Reading a helical, arginine-rich surface: a minibinder against a periplasmic heavy metal sensor

The target is a periplasmic heavy metal sensor from Acetobacteraceae, and the surface covered here is built almost entirely from helices. A greasy strip of proline, valine, methionine, leucine, phenylalanine and tryptophan runs through it. Arginines crowd one side of that strip, and a smaller patch of acids lies toward the other end. The binder is a 69-residue minibinder made of three short helices. Both the structures and the outcomes below come from a structure prediction model; no assay has tested any of them.

Target sequence: MIRADGSPVLLKGLLGASLALNLVLGGVLWWRSGPDLPPVSRMQAHLERILPEPDRSVFQRSMEKGRPGYEAARAAVRESHAAVRAALTREPFDPAALRAAMAASRERWGEFGRLFEDSLATGLTAVSPEGRRLIAEDMARDSRRHRGERD

Starting design: DEDEDEDEELEAIEDEIMYQAMMFRYRGGDPDDFMEEMEELIEEYPEDVAAEAILMAMSAKGYMLERAQ

In the starting design, binder helix 1 does most of the work. Its M18 and M22 sit in the greasy strip, around the target's P39, V40, M43, W109 and F112. Its acids E14, D15 and E16 face the target's R78 and R42, while R25, Y26 and R27 reach the target's E117 and D138. Helix 3 adds E52 against the target's R85, M56 against H81, and A60 and Y63 against W109. Each design below changes the working design, meaning the best one so far.

1. The first design combined E11L, S59F and Y63H. Predicted affinity increased, and all three swaps were carried forward. On helix 3, S59 had only brushed the target's S105, R106 and W109; F59 lay against H81, M102, S105 and W109. Y63 gave up its contacts with W109, G110, G113 and E117, and H63 rested on R106 instead. On helix 1, residue 11 touched the target's R78 before and after. The larger aromatic surface at 59 probably helped, but the three swaps were not separated.

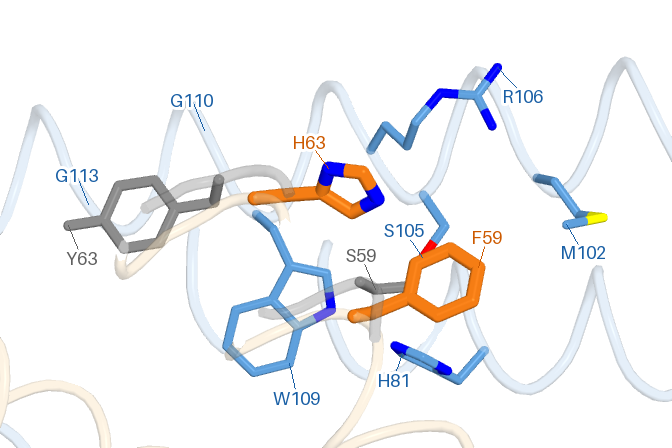
S59F and Y63H on binder helix 3, with the old side chains gray, the new ones orange, and target residues including H81, M102, W109 and G110 in blue. Dashes in these pictures mark polar contacts in a single prediction; the description keeps to bonds found in a majority of the models.

2. The next design made three swaps, E14Q, M18K and E44A. Computed binding went down sharply, and the working design stayed as it was. M18 had been buried among the target's P39, R74, V77, W109 and F112, and E14 had lain along R78. E44, on helix 2, had no steady contact to lose. The model could not place the new design with confidence, so its contacts cannot be read. A likely problem is the charged lysine in a greasy pocket that also holds an arginine, though E14Q may share the blame.

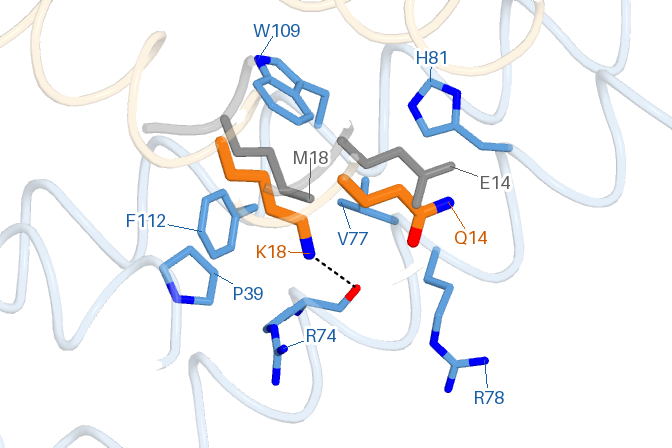
M18K and E14Q on binder helix 1, near the target's P39, R74, V77, R78, W109 and F112.

3. R25Q and E44A came together in this design, which was a poorer predicted binder and was not kept. R25, on helix 1, had paired its positive charge with the target's E117; the neutral Q25 held no steady contact. Residue 44 touched nothing consistently in either version. Nearby, R27 picked up a salt bridge to the target's D142, but H63 lost R106 and M64 lost W109 and F112. The missing charge at 25 is the likelier cause, though the pair was not split.

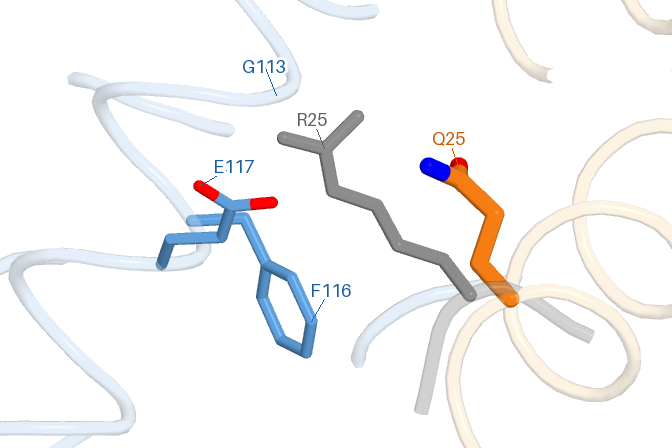
R25Q on binder helix 1, beside the target's G113, F116 and E117.

4. Here the swaps were D15E, R25M and A60M. The design underperformed the working design in silico by a wide margin and was dropped. D15 had bridged to the target's R74 and R78 while touching P39, R25 had paired with E117, and the small A60 on helix 3 had sat against W109. No trustworthy placement came back. D15E keeps the charge but lengthens the side chain, R25M removes a charge, and A60M adds bulk against W109; any of these could have hurt, and the design does not say which.

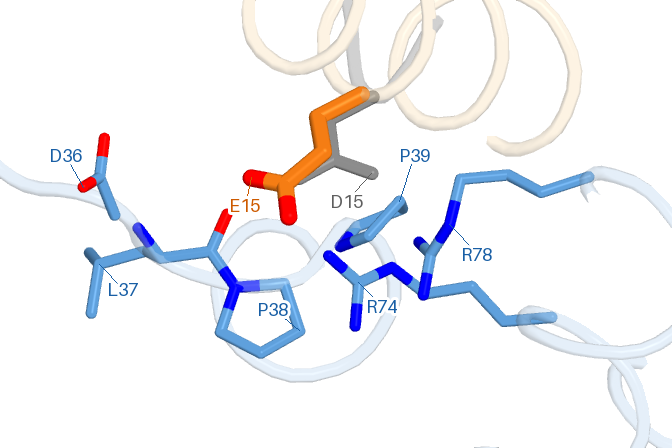
D15E on binder helix 1, laid onto the earlier design's pose, near the target's P39, R74 and R78.

5. A single swap, M22L, was tried on helix 1. Predicted affinity decreased by a large amount, so M22 stayed. L22 still touched the target's V40, M43, F112 and F116 but lost P39, and the whole pose shifted. D15 let go of R74, and R27 lost its bonds to D138. Both residues are greasy, so polarity is not the issue; the inference is that this pocket suits methionine's longer, unbranched side chain.

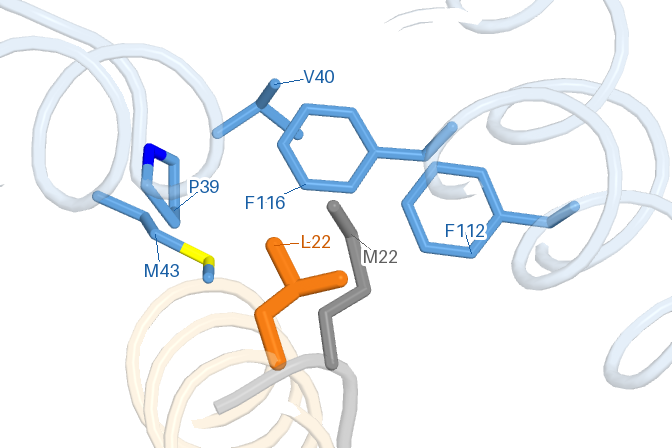
M22L on binder helix 1, among the target's P39, V40, M43, F112 and F116.

6. R27M, again alone, made a poorer predicted binder, and R27 was retained. The arginine had formed a salt bridge with the target's D138 and lain against M139 and S143. M27 turned to greasy neighbors instead, M43, L47, L120 and M139, and the pose shifted. It gained plenty of nonpolar contact, so the loss probably reflects the missing positive charge beside an acid.

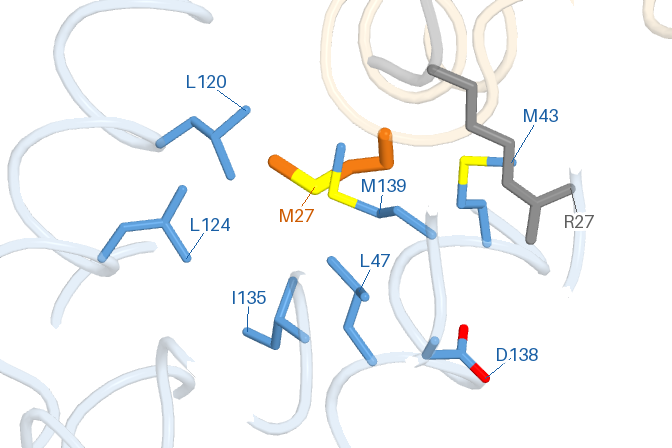
R27M on binder helix 1, near the target's M43, L47, L120, D138 and M139.

7. E14K, E16H and L41F were swapped together. Computed binding fell steeply, and none of the three was kept. E14 had lain along the target's R78 and E16 had formed a salt bridge with R42, while L41, on helix 2, had no steady contact. The new design had no reliable pose. Replacing two acids that face arginines, one of them with a positive lysine, probably invites repulsion, but the separate contributions are unknown.

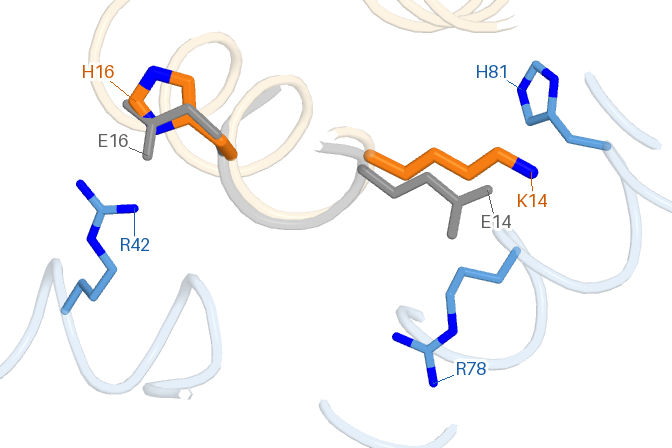
E14K and E16H on binder helix 1, laid onto the earlier design's pose, near the target's R42, R78 and H81.

8. E16M tested that second acid by itself. It was a far poorer predicted binder, and E16 remained. The only contact listed for E16 was its salt bridge with the target's R42, which a neutral methionine cannot make. The model lost confidence in the placement altogether, which suggests that this one charge pair matters a great deal to the predicted complex.

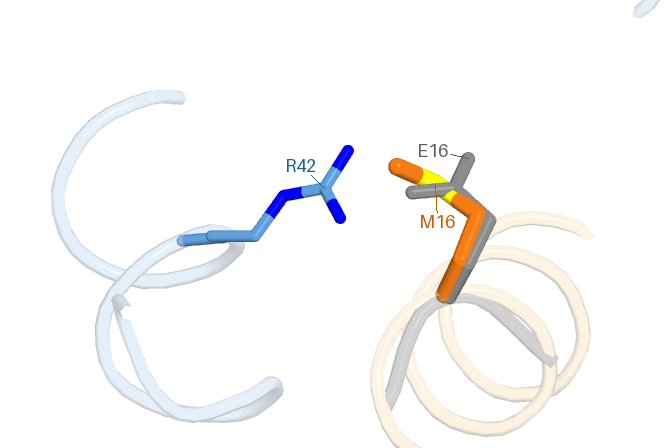
E16M on binder helix 1, laid onto the earlier design's pose, facing the target's R42.

9. The next single swap was Y26I, also on helix 1. In silico it underperformed badly, and Y26 was kept. The tyrosine had spread over the target's M43, L47, L120, I135 and M139 while hydrogen bonding to D138. Isoleucine is greasy but smaller, and has no polar group for D138. Losing both the ring and the hydrogen bond is a plausible reason for the drop, though the variant's own pose was too uncertain to confirm it.

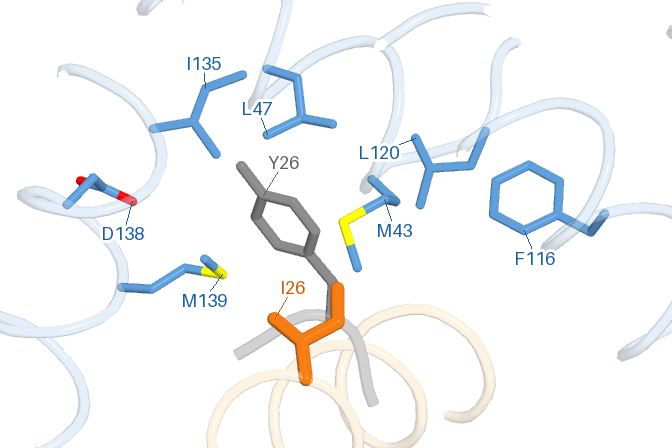
Y26I on binder helix 1, near the target's M43, L47, I135, D138 and M139.

10. This design joined L11E, E52D and F59S, two of which restored starting residues. Predicted affinity dropped heavily, and the working design did not change. E11 still touched the target's R78, and D52 kept the salt bridge to R85. S59, however, lost H81 and M102, keeping only W109 and a hydrogen bond to S105. The pose shifted as well. Loss of the aromatic ring at 59 fits the result best, although L11E cannot be excluded.

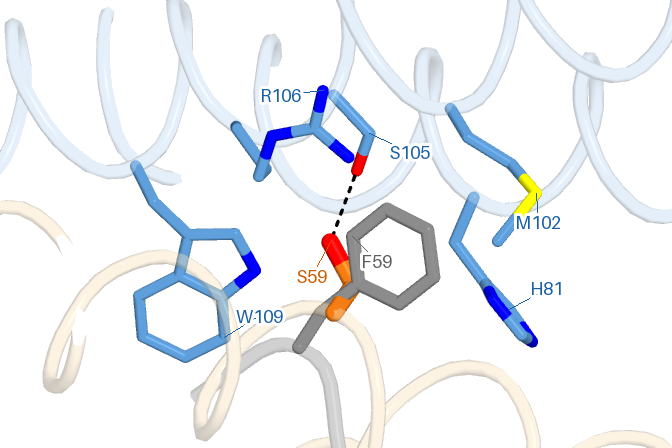
F59S on binder helix 3, near the target's H81, M102, S105 and W109.

11. E52D returned, this time with M56Y, both on helix 3. Computed binding went up, and both swaps joined the working design. D52 held the same salt bridge to the target's R85 as E52 had. M56 had touched H81 and W109; Y56 covered those and added V77. H63 also settled against W109, while R27 lost a hydrogen bond to the backbone of D138. The broader aromatic side chain at 56 is the likelier source of the gain, but the two swaps came as a pair.

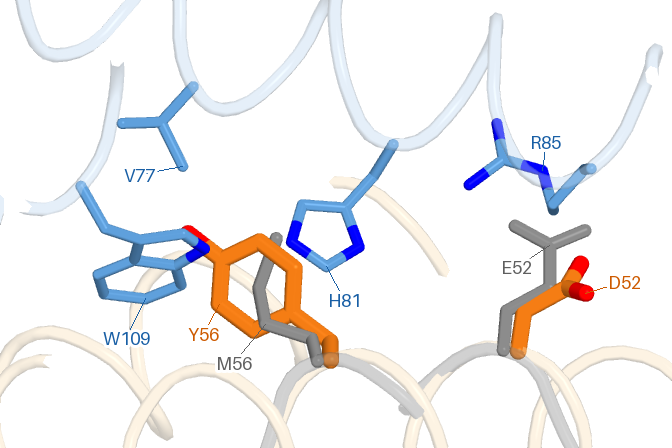
M56Y and E52D on binder helix 3, near the target's V77, H81, R85 and W109.

12. Y26I was tried again, now with L55F and F59Y. The result was a much poorer predicted binder, and nothing was carried forward. Y26 still had its greasy neighbors and its hydrogen bond to the target's D138, F59 sat among H81, M102, S105 and W109, and L55 only grazed H81, V84 and L88. No dependable pose emerged. Y26I had already failed alone in an earlier background, so it probably accounts for much of the drop; L55F and F59Y remain unjudged.

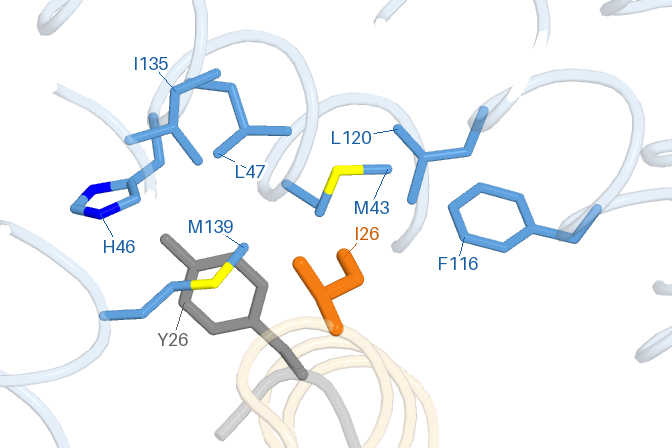
Y26I on binder helix 1, near the target's M43, L47, L120, I135 and M139.

13. The swaps in this design were E16D, Y19F and F59W. It fell far behind the working design in predicted affinity and was set aside. E16 had bridged to the target's R42, Y19 had rested on P39, R42 and M43, and F59 had filled its place beside W109. All three swaps are conservative: a shorter acid, a tyrosine without its hydroxyl, a larger aromatic. With no confident placement and no single-swap test, the contacts do not show which one did the harm.

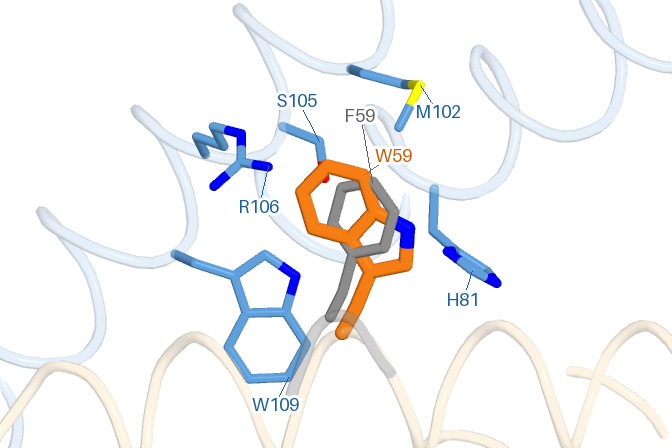
F59W on binder helix 3, near the target's H81, M102, S105, R106 and W109.

14. E14Q, R25M and Y56M were combined next. Predicted affinity decreased, and the working design stood. Q14 kept a hydrogen bond to the target's R78 but lost the salt bridges E14 had made with R78 and R85. M25 no longer held E117, although the binder's R67 picked up a salt bridge there. M56 gave up V77, and M64 lost W109 and F112. Two lost charges and a smaller contact surface all point the same way, without showing which weighed most.

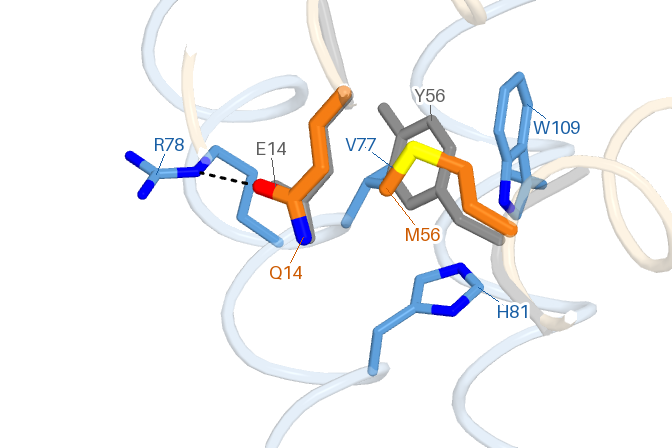
Y56M and E14Q, with the old binder laid onto the new pose, near the target's V77, R78, H81 and W109.

15. This design paired Y26E with Y56R. Computed binding collapsed relative to the working design, and both tyrosines stayed. Y26 had touched the target's M43, L47, I135 and M139 and hydrogen bonded to D138; Y56 had covered V77, H81 and W109. The model gave no usable pose. Glutamate brings a negative charge to greasy neighbors and an acid, a probable source of trouble, but Y56R could have contributed.

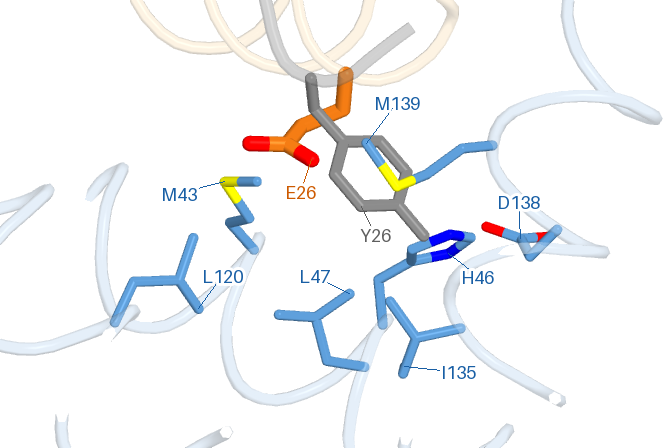
Y26E on binder helix 1, laid onto the earlier design's pose, near the target's M43, L47, I135, D138 and M139.

16. A21M was made alone on helix 1. It outperformed the working design in silico and replaced it. A21 had no steady contact, and M21 merely grazed the target's W109. Elsewhere, Y26 reached H46, R27 reached S143 and D33 reached R150, while M18 lost V77, M22 lost F112 and M64 lost W109. With contacts both gained and lost, they do not clearly explain the improvement.

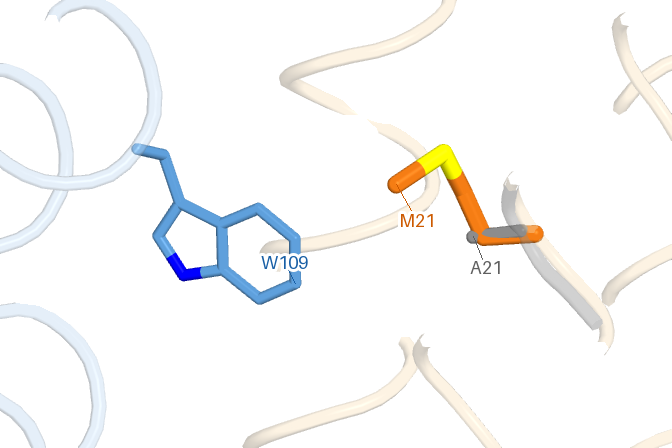
A21M on binder helix 1, beside the target's W109.

The last design is therefore the best overall, and its predicted affinity is far higher than the starting design's. It carries E11L, A21M, E52D, M56Y, S59F and Y63H.

Final design: DEDEDEDEELLAIEDEIMYQMMMFRYRGGDPDDFMEEMEELIEEYPEDVAADAILYAMFAKGHMLERAQ

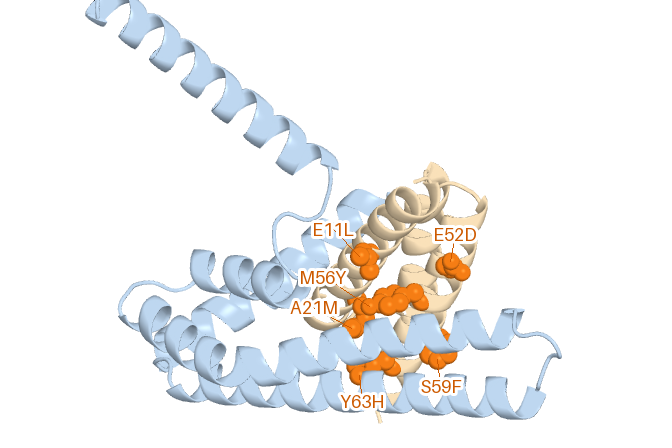
The whole final complex, with the target pale blue, the binder pale orange, and the side chains that differ from the start shown as orange spheres.

What this target wants from a binder, as far as the predictions go, is a helix that matches both its greasy strip and its charges. The clearest evidence comes from single swaps on helix 1. They favor an acid at 16 for the target's R42, methionine at 22 for the strip, tyrosine at 26 for the greasy patch beside D138, and arginine at 27 for the acids D138 and D142. Greasy replacements at 16, 26 and 27 all did worse, so nonpolar contact alone is not enough there.

Other positions are less certain because their swaps came in groups. The predictions favor keeping acids at 14 and 15 near R74 and R78, arginine at 25 for E117, and methionine at 18. On helix 3 they favor phenylalanine at 59 and tyrosine at 56, around H81 and W109, with an acid at 52 for R85; aspartate there appeared in both a better and a worse design. Methionine at 21 helped for reasons the contacts leave open.

What to avoid follows from the same pattern: positive or neutral side chains facing the target's arginines, a negative charge near D138, and charge inside the greasy strip. Even a close look-alike, such as leucine for M22, can be costly in the predictions.